Interviewer: The target is the OmpA-like domain of YfiB, an outer-membrane lipoprotein from Pseudomonas aeruginosa.

Target sequence: EGWEFGMSSKVLFGNNLDRLNPDSRNTLTKIARALLAVDIDKVRLEGHTDNYGDEGYNQKLSERRAESVAAVFREAGMPAANIEVRGLGMSKPVADNKTRAGRSENRRVAIIVPAE

Starting minibinder: MVSLKEFISEEVYNKLPEEIKEKLEKVLNELVKKNPKKKEIYKRAIMKSKFFFVYVNGVAGNPKVYFKNPSKEEEEIIEDFREEVKKNQ

Folding the sequences together gives this model.
């Protein structure tokens, strides 16, 4: 019933840990401005990883990645108080971590717009 | 030729920036021209959800953008919009 966008971490960060590449910053700015234009000024941003590596490290990395997206949304004009950031690490897979394709799908930042 | 006002309420129409209205109307005209039997499907989906204005303005054609649990009507228009919006970006 609600709306959720998932954006690939590879698309967002490339080989960087938590620094957005310029093209992705531009795309995120467009998304934030479009949300604001239709009176959507509250979102939850969730970082997610695949199941490779240390759970604690992945938790922190996913939170930093979601915060990087949040910074773009704030710069676009979304009130900071309305942006919830969560790092979920590997805890909420959406695809099979046993496959390369599934792990790639799990490595993402979700932009969640509450249902009305 | 269709008018955006056929697809959204006057209240929503008056709140939208002109750039978004122009982009959406252009895309809708092309979609209805290509798929005239789908016009009512597009109307119901757009009236139900502000998401399509966001989609048209910023997210369509971005690889790896996906939607969780879309309705069948939402899936249909999302697929049609994705193709058409890519042509105009």
């Amino acid at each position: 019933e609600g709306w959720e966008f998932g954006m690939s971490s590879k698309v967002l960060f490339g080989n960087n840990l938590d620094r957005l590449n310029p093209d992705s910053r531009n795309t995120l700015t467009k998304i934030a401005r479009a949300l604001l234009a239709v009176d959507i000024d509250k979102v939850r941003l969730e970082g997610h990883t695949d199941n490779y590596g240390d759970e604690g490290y992945n938790q922190k990395l996913s939170e930093r990645r979601a915060e990087s997206v949040a910074a773009v949304f704030r710069e676009a004009g979304m009130p900071a108080a309305n942006i919830e950031v969560r790092g979920l690490g590997m805890s909420k897979p959406v695809a099979d971590n046993k496959t390369r394709a599934g792990r790639s799908e799990n490595r993402r930042v979700a932009i969640i717009v509450p249902a009305e | 030729m269709v008018s955006l006002k056929e697809f959204i309420s006057e209240e929503v129409y008056n709140k939208l920036p002109e750039e978004i209205k122009e982009k959406l109307e252009k895309v809708l005209n092309e979609l209805v021209k290509k798929n005239p039997k789908k016009k009512e499907i597009y109307k119901r989906a757009i009236m139900k959800s502000k998401f399509f204005f966001v989609y048209v303005n910023g997210v369509a054609g971005n690889p790896k953008v996906y939607f969780k649990n879309p309705s069948k009507e939402e899936e249909e228009i999302i697929e049609d919009f994705r193709e058409e919006v890519k042509k105009n970006q």

All structures and binding effects discussed here are computed, not measured.

Would ordering Y66K give me a binder predicted to be better than the start?

Designer: Binder Y66 is in a loop, with no assignable partners because the start has no reliable placement on the target. No, expect an equivalent binder. The lysine version cannot be placed either, so the start remains the running best.

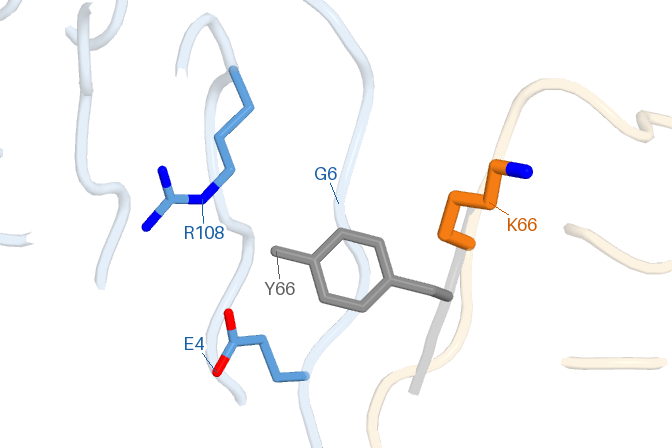
Y66K beside target E4, G6 and R108, with the old side chain gray, the new one orange and target residues blue. Throughout, dashed lines are the polar contacts of just the one model drawn; the discussion ignores those that don't recur across predictions.

Interviewer: How does V54I compare with the running best?

Designer: Binder V54 is in helix 4, its contacts unknown. The design probably matches the reference in predicted binding. Isoleucine adds one carbon to a branched, nonpolar side chain, but the docking stays uncertain and valine is kept.

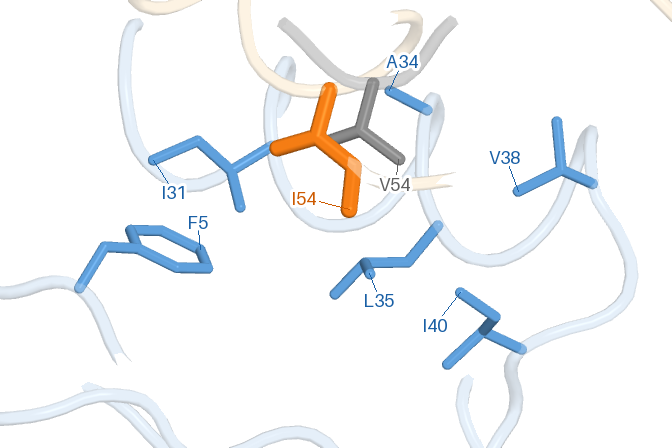
V54I among target F5, I31, A34, L35, V38 and I40.

Interviewer: Does V12I outperform the running best in predicted binding?

Designer: Binder V12, in helix 1, also has no known partners. No, they perform alike. This similarly conservative mutation yields no trustworthy interface and is set aside.

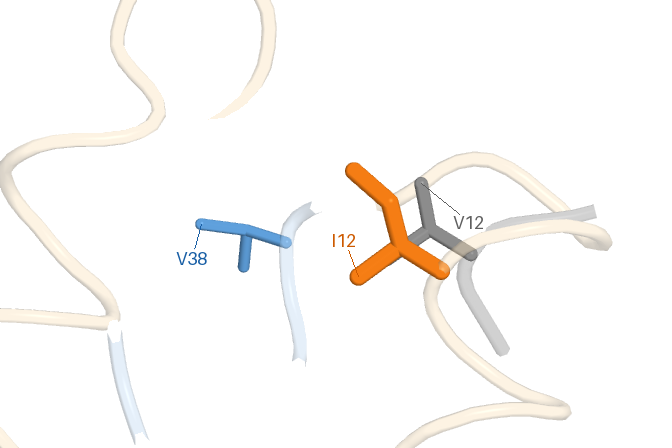
V12I near target V38, with the old binder overlaid on the new pose.

Interviewer: Is V65F expected to weaken binding?

Designer: Binder V65 is a loop residue with undefined contacts. No, predicted binding looks unaffected, and valine stays. Since neither design docks convincingly, this says little about whether a ring fits here in a formed interface.

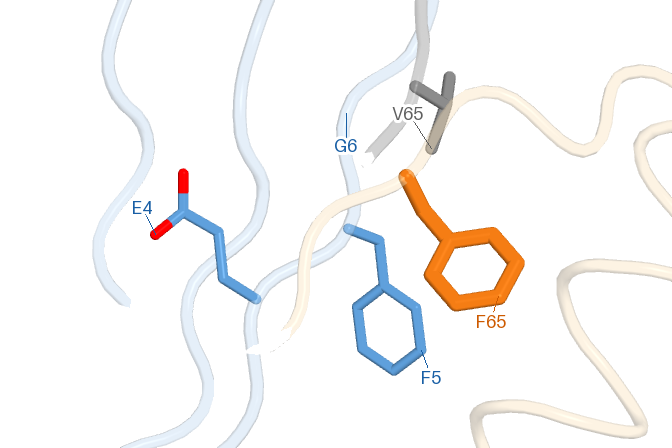
V65F near target E4, F5 and G6, with the old binder overlaid on the new pose.

Interviewer: Is predicted binding gained or reduced with N57V/Y66K?

Designer: Binder N57 is in helix 4 and, like Y66, has no established contacts. Gained, and this becomes the running best. The complex is now well defined: V57 grazes target A34, and K66 forms a backbone-to-backbone hydrogen bond with target G6. Y66K alone made no clear difference, so N57V matters, perhaps because valine suits a nonpolar helix surface better than an amide does. Whether it needs the lysine is untested.

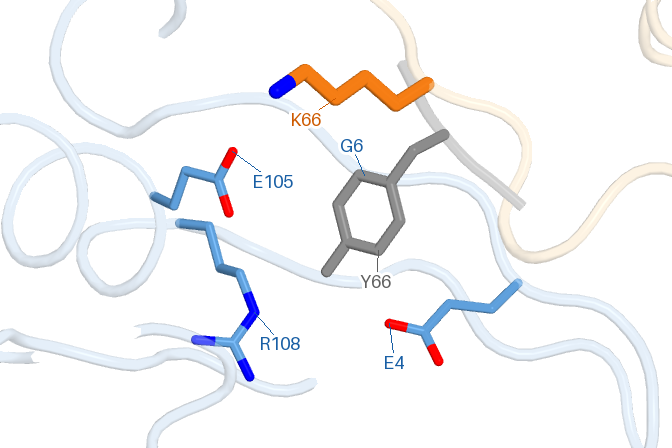
Y66K, from N57V/Y66K, with target E4, G6, E105 and R108.

Interviewer: True or false: F67V is predicted to bind less tightly than the running best.

Designer: Binder F67, in the loop, rests against target W3 and F5. False; predicted binding is roughly equal. V67 keeps only the W3 contact, while binder Y55 now also reaches that tryptophan, possibly offsetting the lost ring. The running best is unchanged.

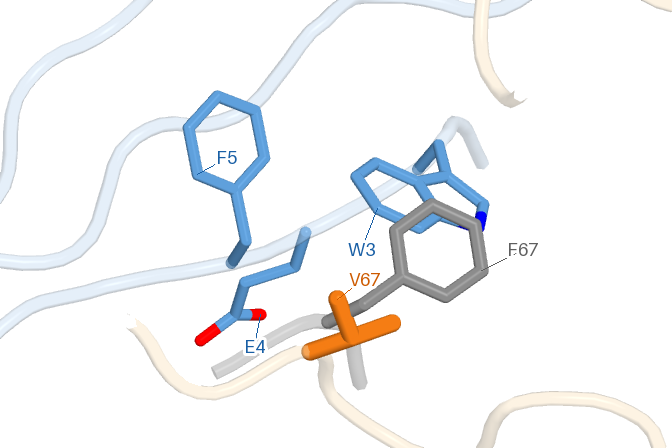
F67V beside target W3, E4 and F5.

Interviewer: Would ordering K68H give me a better binder, going by the predictions?

Designer: Binder K68, next along the loop, engages target E4 through packing, a backbone hydrogen bond and a salt bridge. No, an equivalent binder is predicted, so lysine stays. Histidine preserves the packing and backbone bond without the salt bridge, suggesting that the charge pair contributes little.

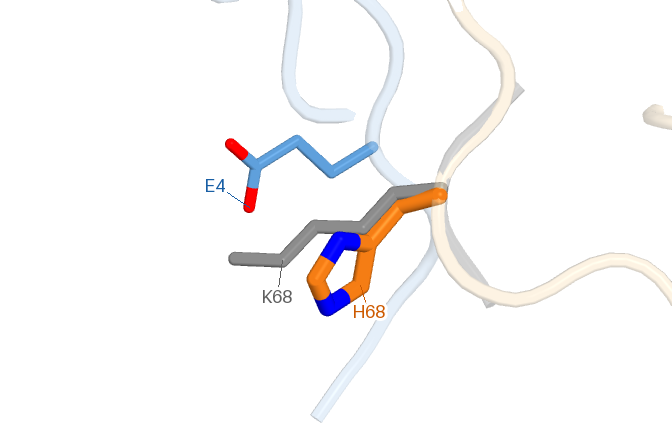
K68H next to target E4.

Interviewer: Evaluate V65Y against the running best.

Designer: Binder V65 now nestles against F5 and M7 on the target's strand. The design probably underperforms the reference in predicted binding and is dropped. With tyrosine there is no dependable pose to inspect. My inference is that a bulky ring with a polar tip fits poorly where a compact, nonpolar side chain sat.

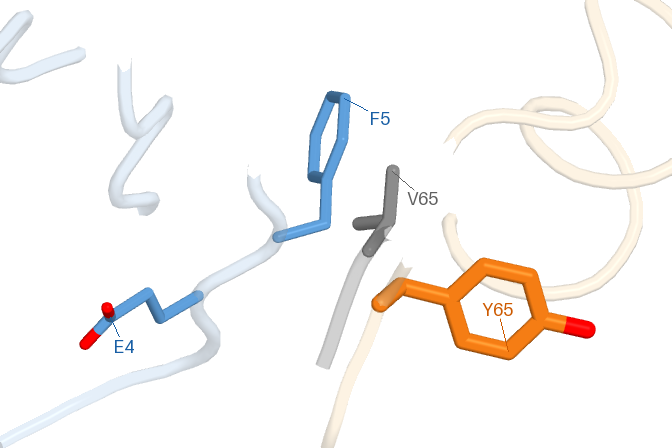
V65Y near target E4 and F5, with the old binder superimposed on the new pose.

Interviewer: Is K15V/Y55F predicted to outperform the running best?

Designer: Binder K15, in helix 1, touches target A37 and forms a salt bridge with target D39. Binder Y55, in helix 4, lies against target F5. No, it is predicted to underperform by a wide margin, so both residues stay. The binder loses its defined placement. One mutation removes a positive charge and the other a hydroxyl, but neither appears alone, so I cannot divide the blame.

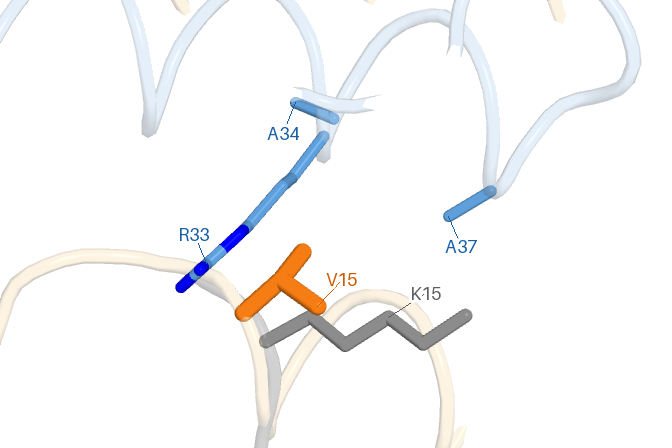
K15V, from K15V/Y55F, near target R33, A34 and A37, with the old binder superimposed on the new pose.

Interviewer: Does I20Q weaken predicted binding?

Designer: Binder I20, in helix 2, leans on target K30. No, it strengthens it slightly in the prediction, making this the running best. Glutamine keeps that contact and adds a hydrogen bond to the K30 backbone. A polar side chain may be more at home than isoleucine beside this charged stretch of the target's helix.

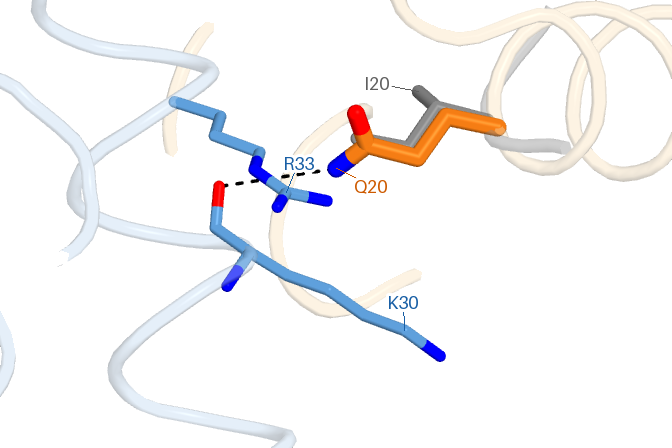
I20Q beside target K30 and R33.

Interviewer: On this background, is predicted binding gained or reduced with V12I?

Designer: Binder V12 now sits against target V38. Reduced, so valine stays. Isoleucine only skims target A37 and V38. Binder K15 loses its salt bridge to target D39 and binder L16 leaves target A37, although binder F53 and V54 gain contacts. The extra carbon may shift helix 1, a cost that could have gone unseen before the binder had a settled position.

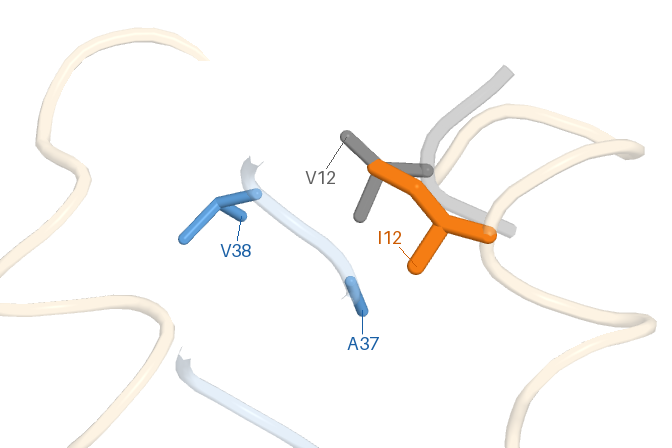
V12I beside target A37 and V38.

Interviewer: True or false: K68N is expected to bind less tightly than the running best.

Designer: Binder K68 still has its packing, backbone bond and salt bridge with target E4. False; computed binding is roughly equal, and lysine is retained. Asparagine gives up only the salt bridge, while binder F51 trades target F5 for I40. As with histidine, the backbone pairing seems to matter more than the charge.

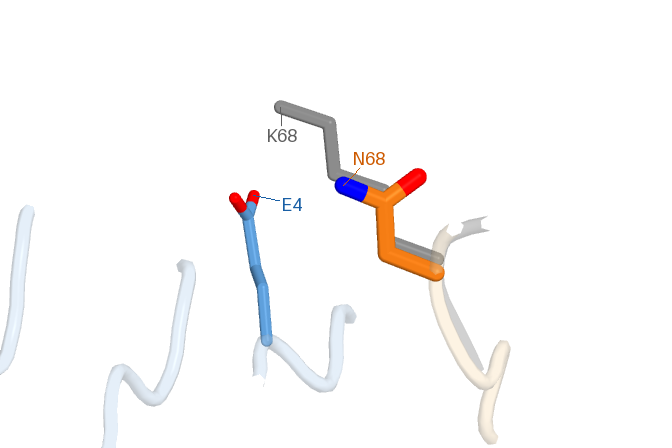
K68N next to target E4.

Interviewer: Would ordering F67V on the present background give me a better predicted binder?

Designer: Here binder F67 only brushes target E4 and F5. Yes, a far better binder is predicted, and it becomes the running best. V67 settles against target F5, binder F53 gains target A34 and A37, and binder V54 gains target W3. In helix 1, binder E11 is no longer close to the like-charged target D39, though binder V12 and K15 lose packing contacts.

Removing a poorly engaged ring may let helix 4 seat more closely. The same mutation was neutral before I20Q, when the ring was better packed, so its value appears to depend on the background.

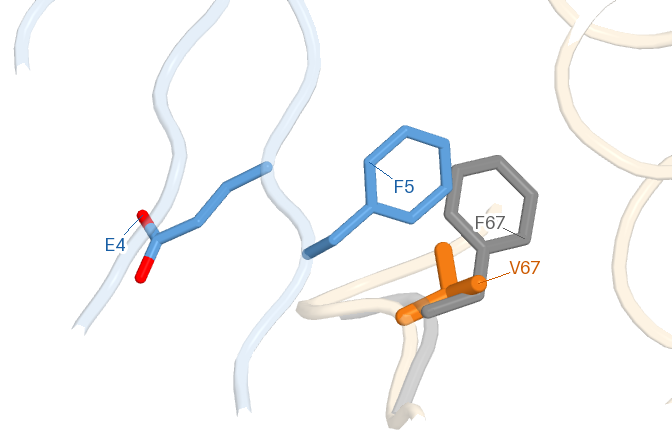
F67V beside target E4 and F5.

Interviewer: How does V65Y/K68H fare against the running best?

Designer: Binder V65 contacts target F5, M7 and I31, while binder K68 lies against target E4 and bonds to its backbone. The design probably underperforms the reference, with a large predicted loss, and is discarded. No credible docking remains. Tyrosine is the likelier cause, since it hurt alone in a docked design and histidine did not, though both comparisons involve an earlier background.

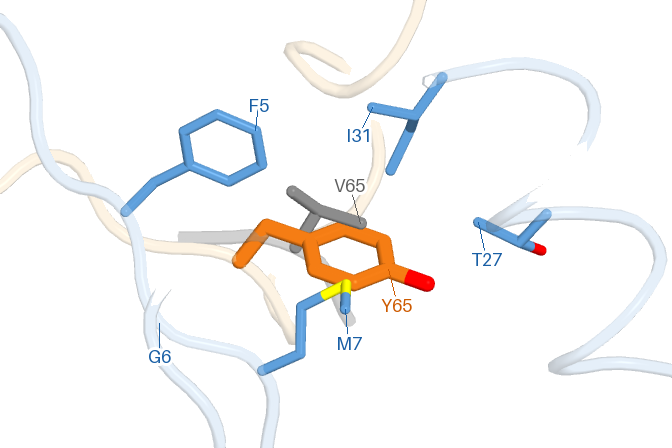
V65Y, from V65Y/K68H, among target F5, G6, M7, T27 and I31.

Interviewer: Does K66W outperform the running best in modelled binding?

Designer: Binder K66 meets the target only through its backbone bond to G6. No, it underperforms in the model, so lysine stays. Tryptophan keeps that bond, adds another to G6, and spreads over target E4 through M7, plus R108 and A110. However, binder F51, V54 and V59 all lose target F5. The large ring seems to win its own contacts at the expense of more valuable helix 4 packing.

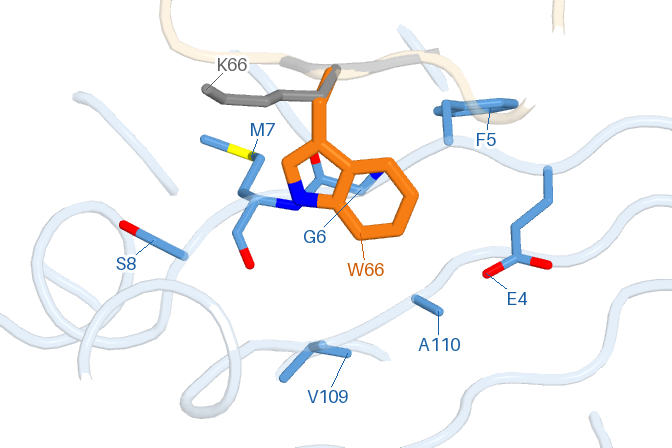
K66W with target E4, F5, G6, M7, S8, V109 and A110.

Interviewer: Is Q20E predicted to weaken binding?

Designer: Binder Q20 now rests on target K30 without its earlier hydrogen bond. No, predicted binding looks unaffected, and glutamine stays. Glutamate keeps the contact and forms a salt bridge with target R33. Binder K50 also pairs with target E116, while binder V65 loses target I31. Exposed charges must shed water to pair, which may explain why the new bridges bring no net gain.

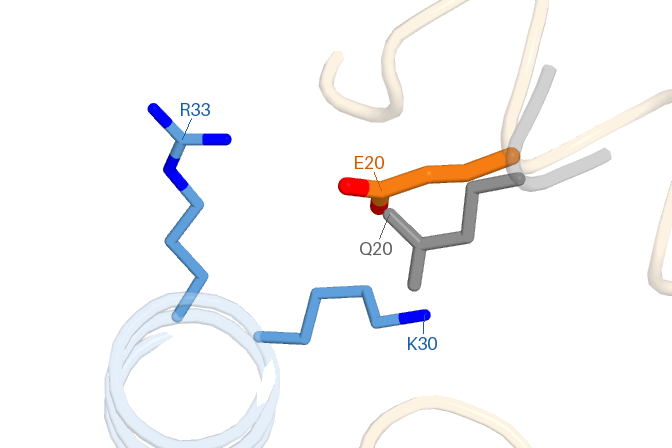
Q20E beside target K30 and R33.

Interviewer: Which design is best overall?

Designer: The one carrying I20Q/N57V/Y66K/F67V, which is predicted to bind far better than the start.

Its sequence: MVSLKEFISEEVYNKLPEEQKEKLEKVLNELVKKNPKKKEIYKRAIMKSKFFFVYVVGVAGNPKVKVKNPSKEEEEIIEDFREEVKKNQ

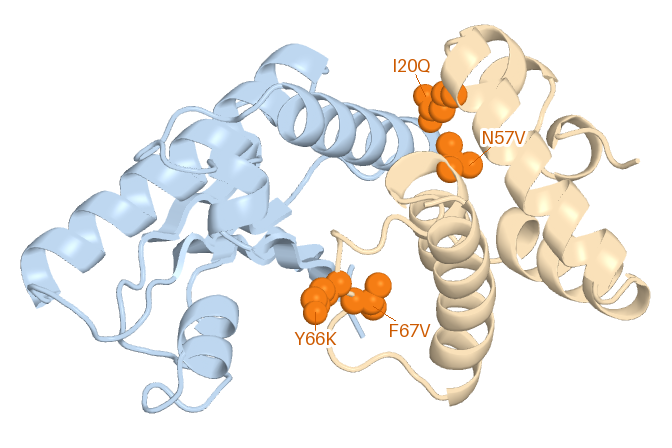
The whole final complex, with the target pale blue, the binder pale orange and side chains that differ from the start as orange spheres.

Interviewer: What does this target want from a binder?

Designer: The predictions favor nonpolar coverage of target W3, F5 and M7 on the strand and I31, A34, L35, A37 and V38 on the helix. Binder helix 4 supplies much of it, through aromatic F51 and F53 and compact V54, V57 and V59. Binder K50 adds a hydrogen bond to the backbone of target V38, and binder N62 adds one to target T27.

They also favor a binder loop that pairs its backbone with target G6 and E4 through positions 66 and 68, with valines at 65 and 67 against target F5. Binder position 68 accepts lysine, histidine or asparagine. At binder position 20, glutamine is slightly preferred to isoleucine, and glutamate does about as well as glutamine.

In a docked binder, the predictions argue against tyrosine at 65, tryptophan at 66, isoleucine at 12 and the K15V/Y55F pair. They favor preserving the close fit around target F5 over adding bulk or further salt bridges.